Reading the interface between a minibinder and a dehydrogenase domain

The surface covered by the binder consisted of helices lying beside the edge of a beta sheet, together with neighboring loops. It belonged to a saccharopine dehydrogenase NADP-binding domain-containing protein from Vagococcus fluvialis. All structures and binding effects described here were computed, not measured, and may be mistaken.

Target sequence: MKNKLLIIGGHGAVGSIILKDLIRKGIPESKIVIAGRNKEKMAAFIKKEKLAIDYLTLDIHQPVDKEVLKDIRMILMCIDQVGTEFVSELINLKIDYVDIYS

Starting binder sequence: MSELEEAVEALRKTKIKAGPPAQELLELFKEMFLRYLRETPPEKKEEMARAFIALFASFIKLLLESPGRDPSPEDIERFLREAEEEFRRVQ

Co-folded model of the target and the binder:
């Protein structure tokens, strides 16, 4: 069932602010997943912030595994580098996409 | 530039790949923010920026909770009304 928000760069400066506000507004932590290349950084962020969210190790410049995205309803992109191929795959999977540039 | 200012600038540049009603709502919301920000006293600009970010999170929540991926006209009107009330309160 597609019901989760994936925040790519959710442990970064912009992503973490939005993430915390979403949780404060009542989005269940079980519906939020963060993604990035550095699992140690994400795990440390989750521990520091005392969150009960999941994380994914993901490189947006590599082909995406559809099984990884099967439960994702929406992707919030909070990093400044996005390949057009990644966005094209999201359209084919009918995943909503919000892109934040800095 | 503070982390808050960086977040505001990033959010002002936000693009969305979703239905036209959600795209239109985002643009109306950003234009409303800029209008109120221009009239906001310097000592209140940080609070106005914080209100914008919090309302942006509310916008994302609205999209996540909307059946069929598009907010209804009623949800759009409610969001814009609530956003304007919050901006007026801070201003």

The 91-residue binder began with its first helix against target Val14, Ile100 and Tyr101. Its short strand formed backbone hydrogen bonds with target Tyr97 and Asp99, and its third helix ran across target Leu5, Asp21, Leu22, Lys25 and Met74. Each round mutated the baseline, meaning the most favorable binder up to that point, and was judged against it.

In round 1, threonine 14 to alanine was predicted to be helpful. Both side chains touched target Ile100 from the loop before the binder's strand. With alanine, binder Ala10 also reached that residue, while binder Glu6 met target Val14 and hydrogen-bonded to target Tyr101. The smaller side chain may have let the first helix settle closer. Ala14 entered the baseline.

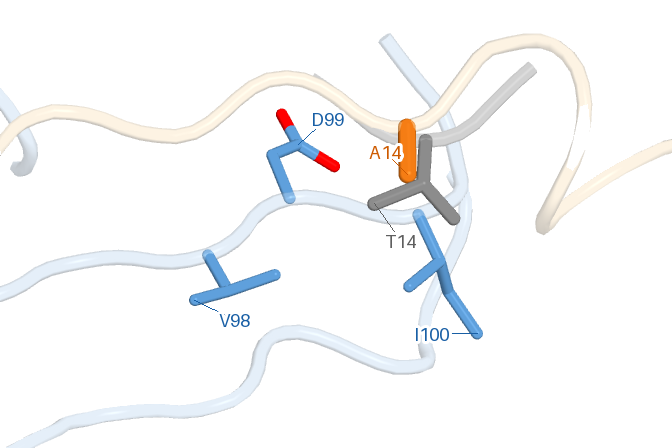
Threonine 14 to alanine beside target Val98, Asp99 and Ile100, with the old side chain gray, the new one orange and target residues blue. In every panel, a dashed line is a polar contact in that particular model; some don't hold up in repeat predictions, and the text doesn't count them.

Round 2 tried arginine 69 to lysine, which was predicted to be harmless but brought no gain. This loop arginine had only grazed target Arg73, and lysine made no lasting contact. A swap that kept the charge at the rim apparently mattered little, and the baseline stood.

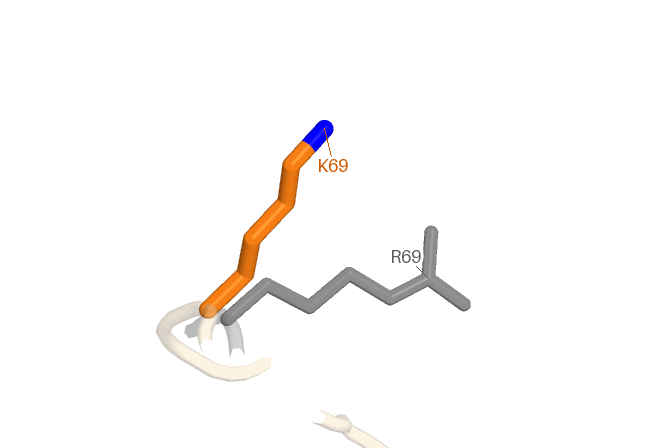
Arginine 69 to lysine, with no target residue near enough to draw.

Phenylalanine 56 to tyrosine, in round 3, was predicted to be very harmful. From the third helix, phenylalanine had rested against target Ile18, Leu76 and Ile100, whereas tyrosine merely brushed target Val98. The hydrogen bond from binder Glu6 to target Tyr101 also vanished. Burying a hydroxyl without a partner is costly, which probably made tyrosine a poor match for this oily patch. Phe56 stayed.

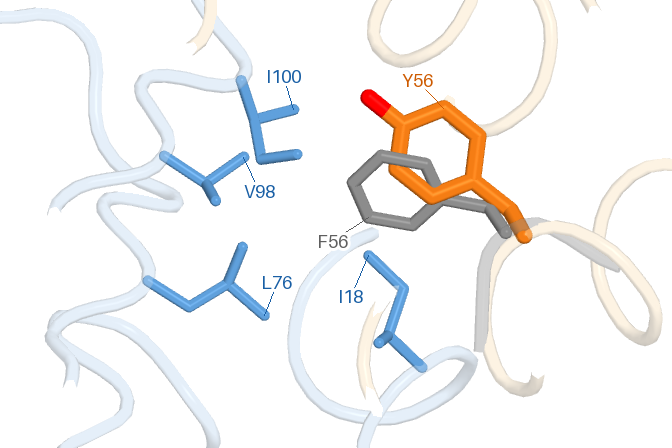
Phenylalanine 56 to tyrosine among target Ile18, Leu76, Val98 and Ile100.

Round 4 combined lysine 13 to methionine with alanine 14 to threonine, and the pair was predicted to be harmful. Binder position 13 kept its backbone hydrogen bond to target Ser102, and threonine still touched target Ile100, but binder Phe56 lost target Ile18 and Leu76. Round 1 suggested that restoring threonine contributed, while methionine's share was unknown. Neither was kept.

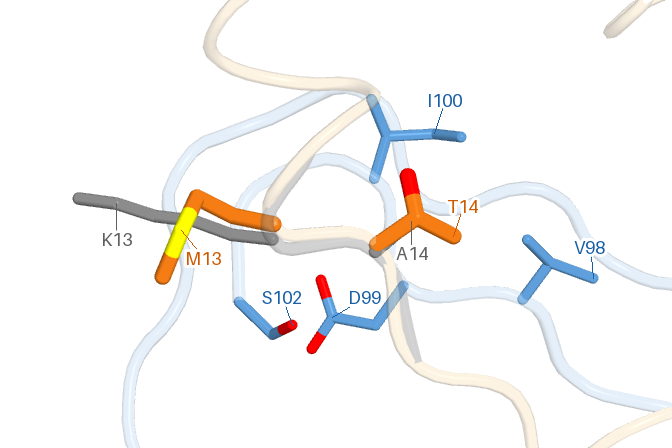
Lysine 13 to methionine and alanine 14 to threonine near target Val98, Asp99, Ile100 and Ser102.

For round 5, serine 58 to threonine was predicted to be harmless, leaving the baseline unchanged. Threonine preserved serine's hydrogen bond from the third helix to target Lys25, although binder Ala54 and Ala57 lost hold of that lysine. Binder Ile53 picked up target Ile17, so gains and losses may have balanced.

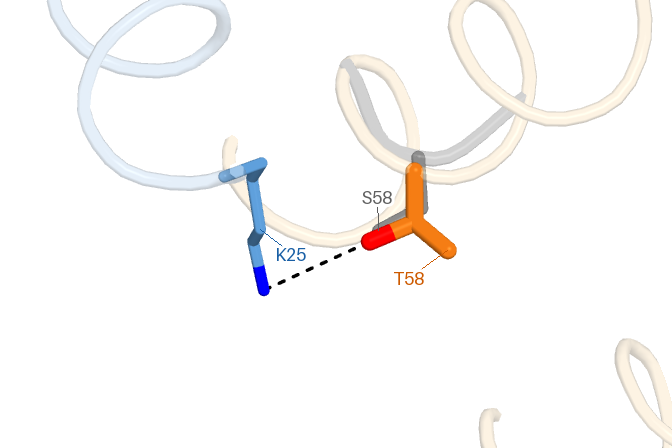
Serine 58 to threonine beside target Lys25.

Round 6 changed alanine 14 to glycine, a mutation predicted to be severely harmful. The contact with target Ile100 disappeared, the binder moved on the target, and its Glu3 and Glu6 lost their contacts. Glycine offers no side chain and makes a loop more flexible. Together with round 1, this suggested that the site suited a methyl group better than either a branched side chain or none. Ala14 remained.

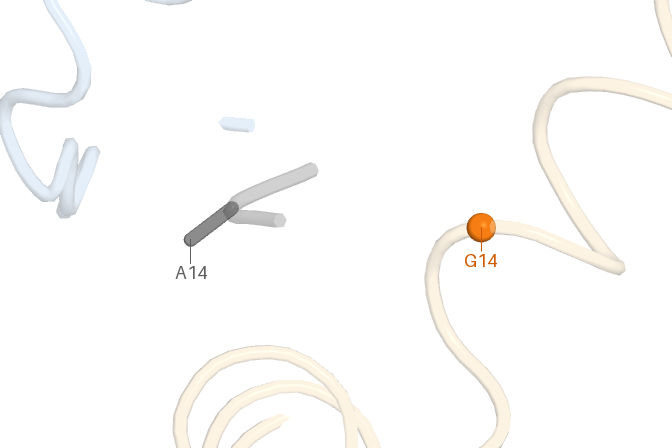
Alanine 14 to glycine, with the old binder laid onto the new pose and no target residue close enough to draw.

Round 7 brought alanine 14 to serine, alanine 57 to leucine and glycine 68 to leucine, together predicted to be very harmful. Serine still touched target Ile100, while binder Leu68 lost glycine's faint contact with target Arg73. Binder Leu57 added target Ile18 to its existing neighbors, just as binder Phe56 lost target Ile18 and Leu76. The leucine may have crowded the ring out, but no single mutation could be blamed. All were discarded.

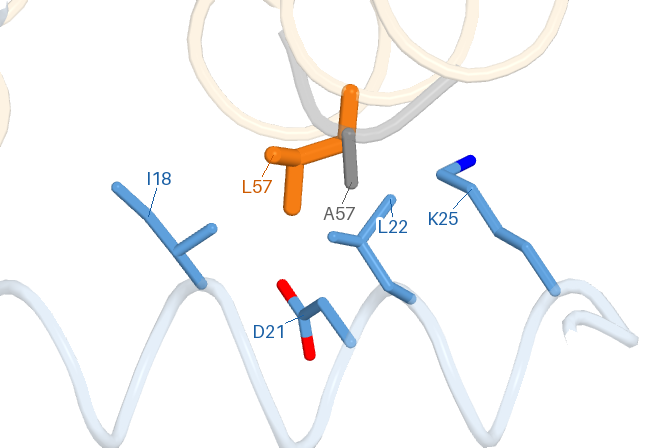
Alanine 57 to leucine against target Ile18, Asp21, Leu22 and Lys25.

In round 8, alanine 10 to tyrosine, leucine 11 to arginine and glycine 68 to alanine were jointly predicted to be harmful. Binder positions 10 and 11 had both met target Ile100, and none of the new residues held the target. The binder repositioned, bringing its Lys30 to target Asp99, Ile100 and Ser102. Added bulk and charge on the first helix plausibly disturbed a close hydrophobic fit. The baseline was retained.

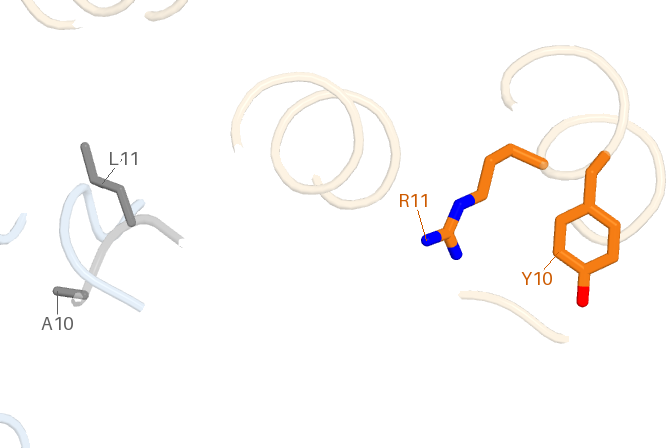
Alanine 10 to tyrosine and leucine 11 to arginine, with the old binder laid onto the new pose and no target residue within drawing range.

Alanine 57 to phenylalanine, alone in round 9, was predicted to be highly harmful. Alanine had nestled against target Asp21, Leu22 and Lys25, but with phenylalanine the binder could not be placed reliably. There was probably no room for a ring where these helices met, consistent with the crowding suspected in round 7. Ala57 stayed.

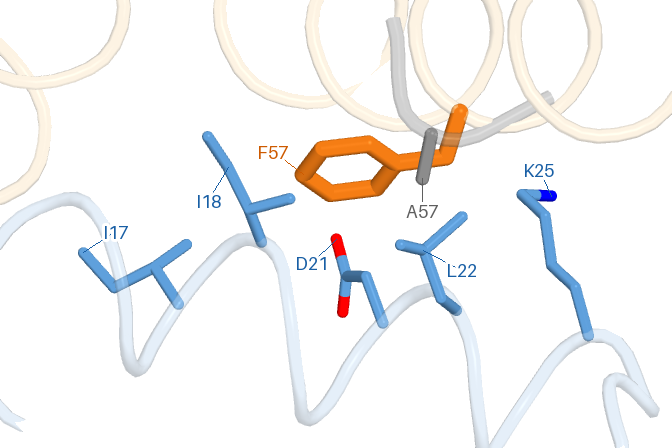
Alanine 57 to phenylalanine near target Ile17, Ile18, Asp21, Leu22 and Lys25.

Round 10 paired alanine 7 to lysine with lysine 15 to leucine, and this was predicted to be very harmful. Binder Ala7 had touched target Val14, and binder Lys15 had paired its backbone with target Asp99 and touched target Ser102. These contacts were lost as the binder slid to another position. Leucine can make the same backbone bonds, so their loss probably reflected that movement, which either mutation might have caused. Both were dropped.

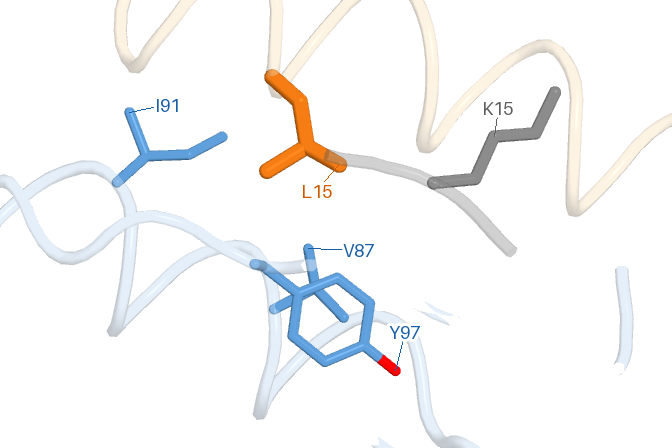
Lysine 15 to leucine with target Val87, Ile91 and Tyr97, the old binder laid onto the new pose.

In round 11, alanine 18 to glycine with isoleucine 60 to leucine was predicted to be harmless, though not adopted. Glycine weakened the binder loop's contact with target Asp96. On the third helix, leucine kept target Leu22 and Val98 and traded target Leu5 and Met74 for Leu76. This broad hydrophobic patch seemed to accept either shape of a similarly sized side chain.

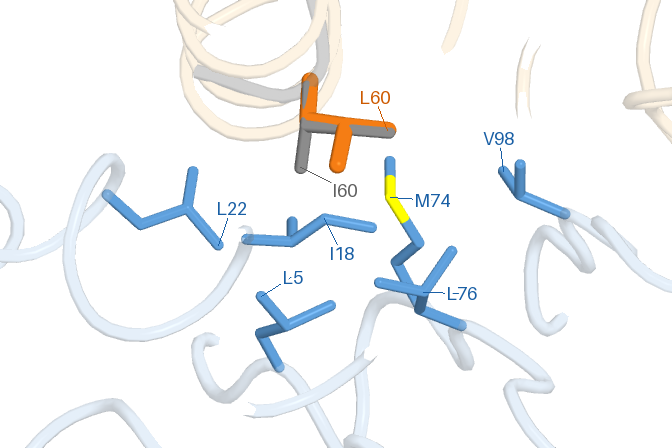
Isoleucine 60 to leucine among target Leu5, Ile18, Leu22, Met74, Leu76 and Val98.

Round 12 tested serine 58 to alanine, which was predicted to be helpful. Alanine gave up the hydrogen bond to target Lys25 but still touched it, while binder Ile53, Ile60 and Arg69 gained target Ile17, Leu76 and Arg73, respectively. The bond was evidently dispensable, perhaps because water competes well for a surface lysine. Alanine also favors helices more than serine or threonine does, which could explain the contrast with round 5. Ala58 joined the baseline.

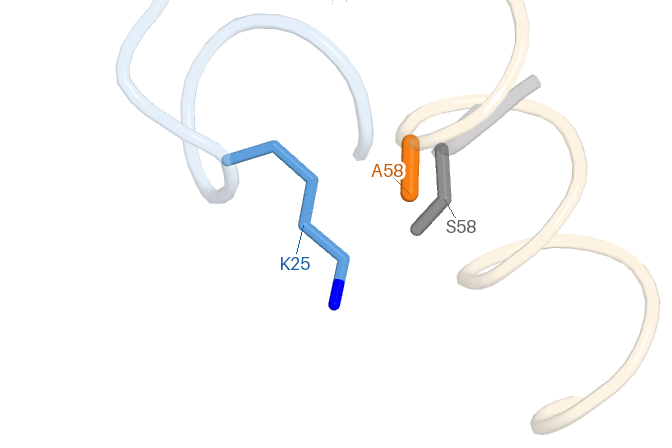
Serine 58 to alanine beside target Lys25.

Leucine 11 to isoleucine and lysine 17 to asparagine, in round 13, were together predicted to be helpful. Binder position 11 switched from target Ile100 to Ile18, remaining in hydrophobic company. On the binder's strand, asparagine kept the pairing with target Tyr97, gave up target Val87, touched target Asp96 and added hydrogen bonds to the backbone of target Ile95 and Tyr97. A short amide suits an exposed sheet edge, but the credit could not be divided. Both were carried forward.

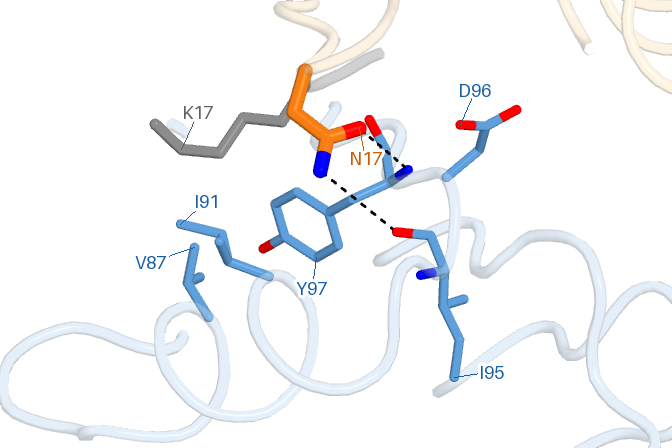
Lysine 17 to asparagine near target Val87, Ile91, Ile95, Asp96 and Tyr97.

Round 14 introduced lysine 13 to histidine, leucine 63 to valine and leucine 64 to phenylalanine, a set predicted to be helpful. Binder His13 and Val63 preserved backbone hydrogen bonds to target Ser102 and Arg73, respectively. Binder Leu64 had touched target Leu5 and Met74, and phenylalanine extended this to target Asn3, Lys4, Ile27, Lys31 and Arg73. The ring plausibly filled spare room, although its effect was not isolated. Binder Asn17 lost its added hydrogen bonds, so these seemed inessential. All three mutations entered the baseline.

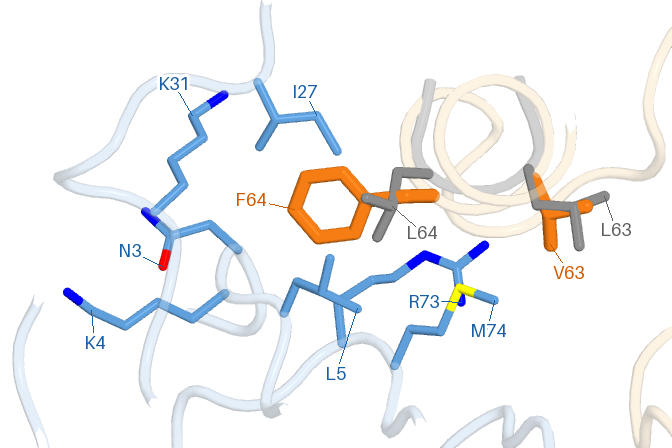
Leucine 64 to phenylalanine and leucine 63 to valine with target Asn3, Lys4, Leu5, Ile27, Lys31, Arg73 and Met74.

In round 15, leucine 4 to valine with proline 42 to glutamate was predicted to be harmless, and the baseline held. Binder position 4 only skimmed target Ile17 with either residue, and position 42 stayed clear of the target. The backbone hydrogen bond to target Arg73 passed from binder Val63 to Phe64, and binder Glu6 lost its bond to target Tyr101, with no evident net cost.

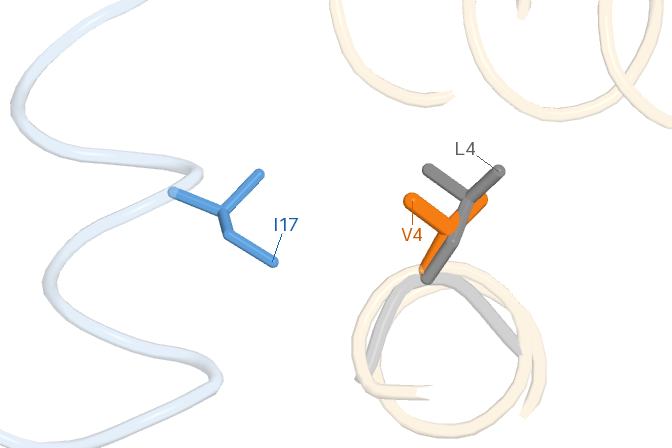
Leucine 4 to valine near target Ile17.

Round 16 combined isoleucine 16 to tryptophan, alanine 57 to aspartate and isoleucine 60 to tyrosine, and was predicted to be severely harmful. No trustworthy placement of the binder emerged. Both binder isoleucines had leaned on target Val98, where larger rings might not fit, and aspartate put a negative charge where alanine had faced target Asp21 and Leu22. Any of these could have been responsible, and none was kept.

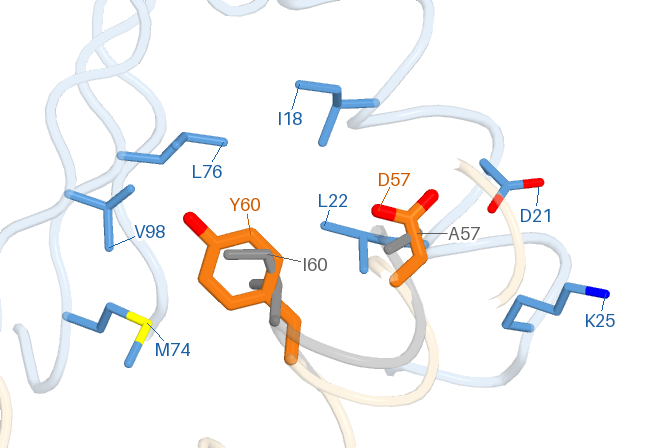
Isoleucine 60 to tyrosine and alanine 57 to aspartate near target Ile18, Asp21, Leu22, Lys25, Met74, Leu76 and Val98.

The best design overall came from round 14 and carried Ile11, His13, Ala14, Asn17, Ala58, Val63 and Phe64. It was predicted to be far better than the start, with a confidently modelled interface.

Final binder sequence: MSELEEAVEAIRHAKINAGPPAQELLELFKEMFLRYLRETPPEKKEEMARAFIALFAAFIKLVFESPGRDPSPEDIERFLREAEEEFRRVQ

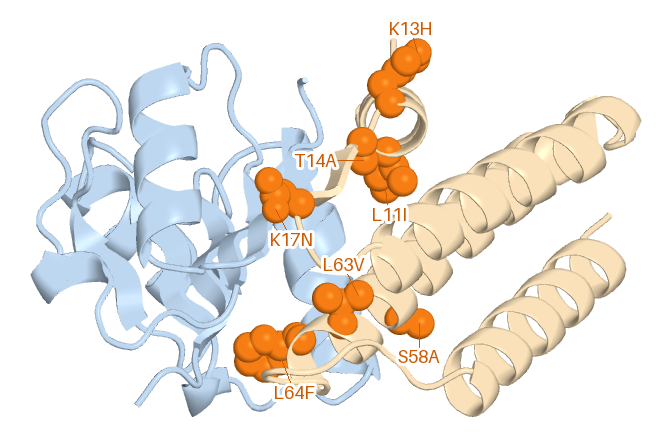
The whole final complex, with the target pale blue, the binder pale orange and side chains that differ from the start as orange spheres.

The predictions favored a binder that paired its strand at positions 15 and 17 with target Asp99 and Tyr97 and covered the adjoining hydrophobic surface. There they favored binder Phe56 against target Ile18, Leu76, Val98 and Ile100, with medium aliphatic side chains at binder positions 11, 16 and 60. Binder Phe64 near target Leu5 and Met74 was also favored, though only tested alongside other mutations. Alanine was preferred at binder position 14 against target Ile100, at 57 against target Asp21 and Leu22, and at 58 beside target Lys25. The predictions argued against glycine at binder position 14, tyrosine at 56 and a ring at 57 and, less certainly, against added bulk or charge at 7, 10, 11, 16 and 60.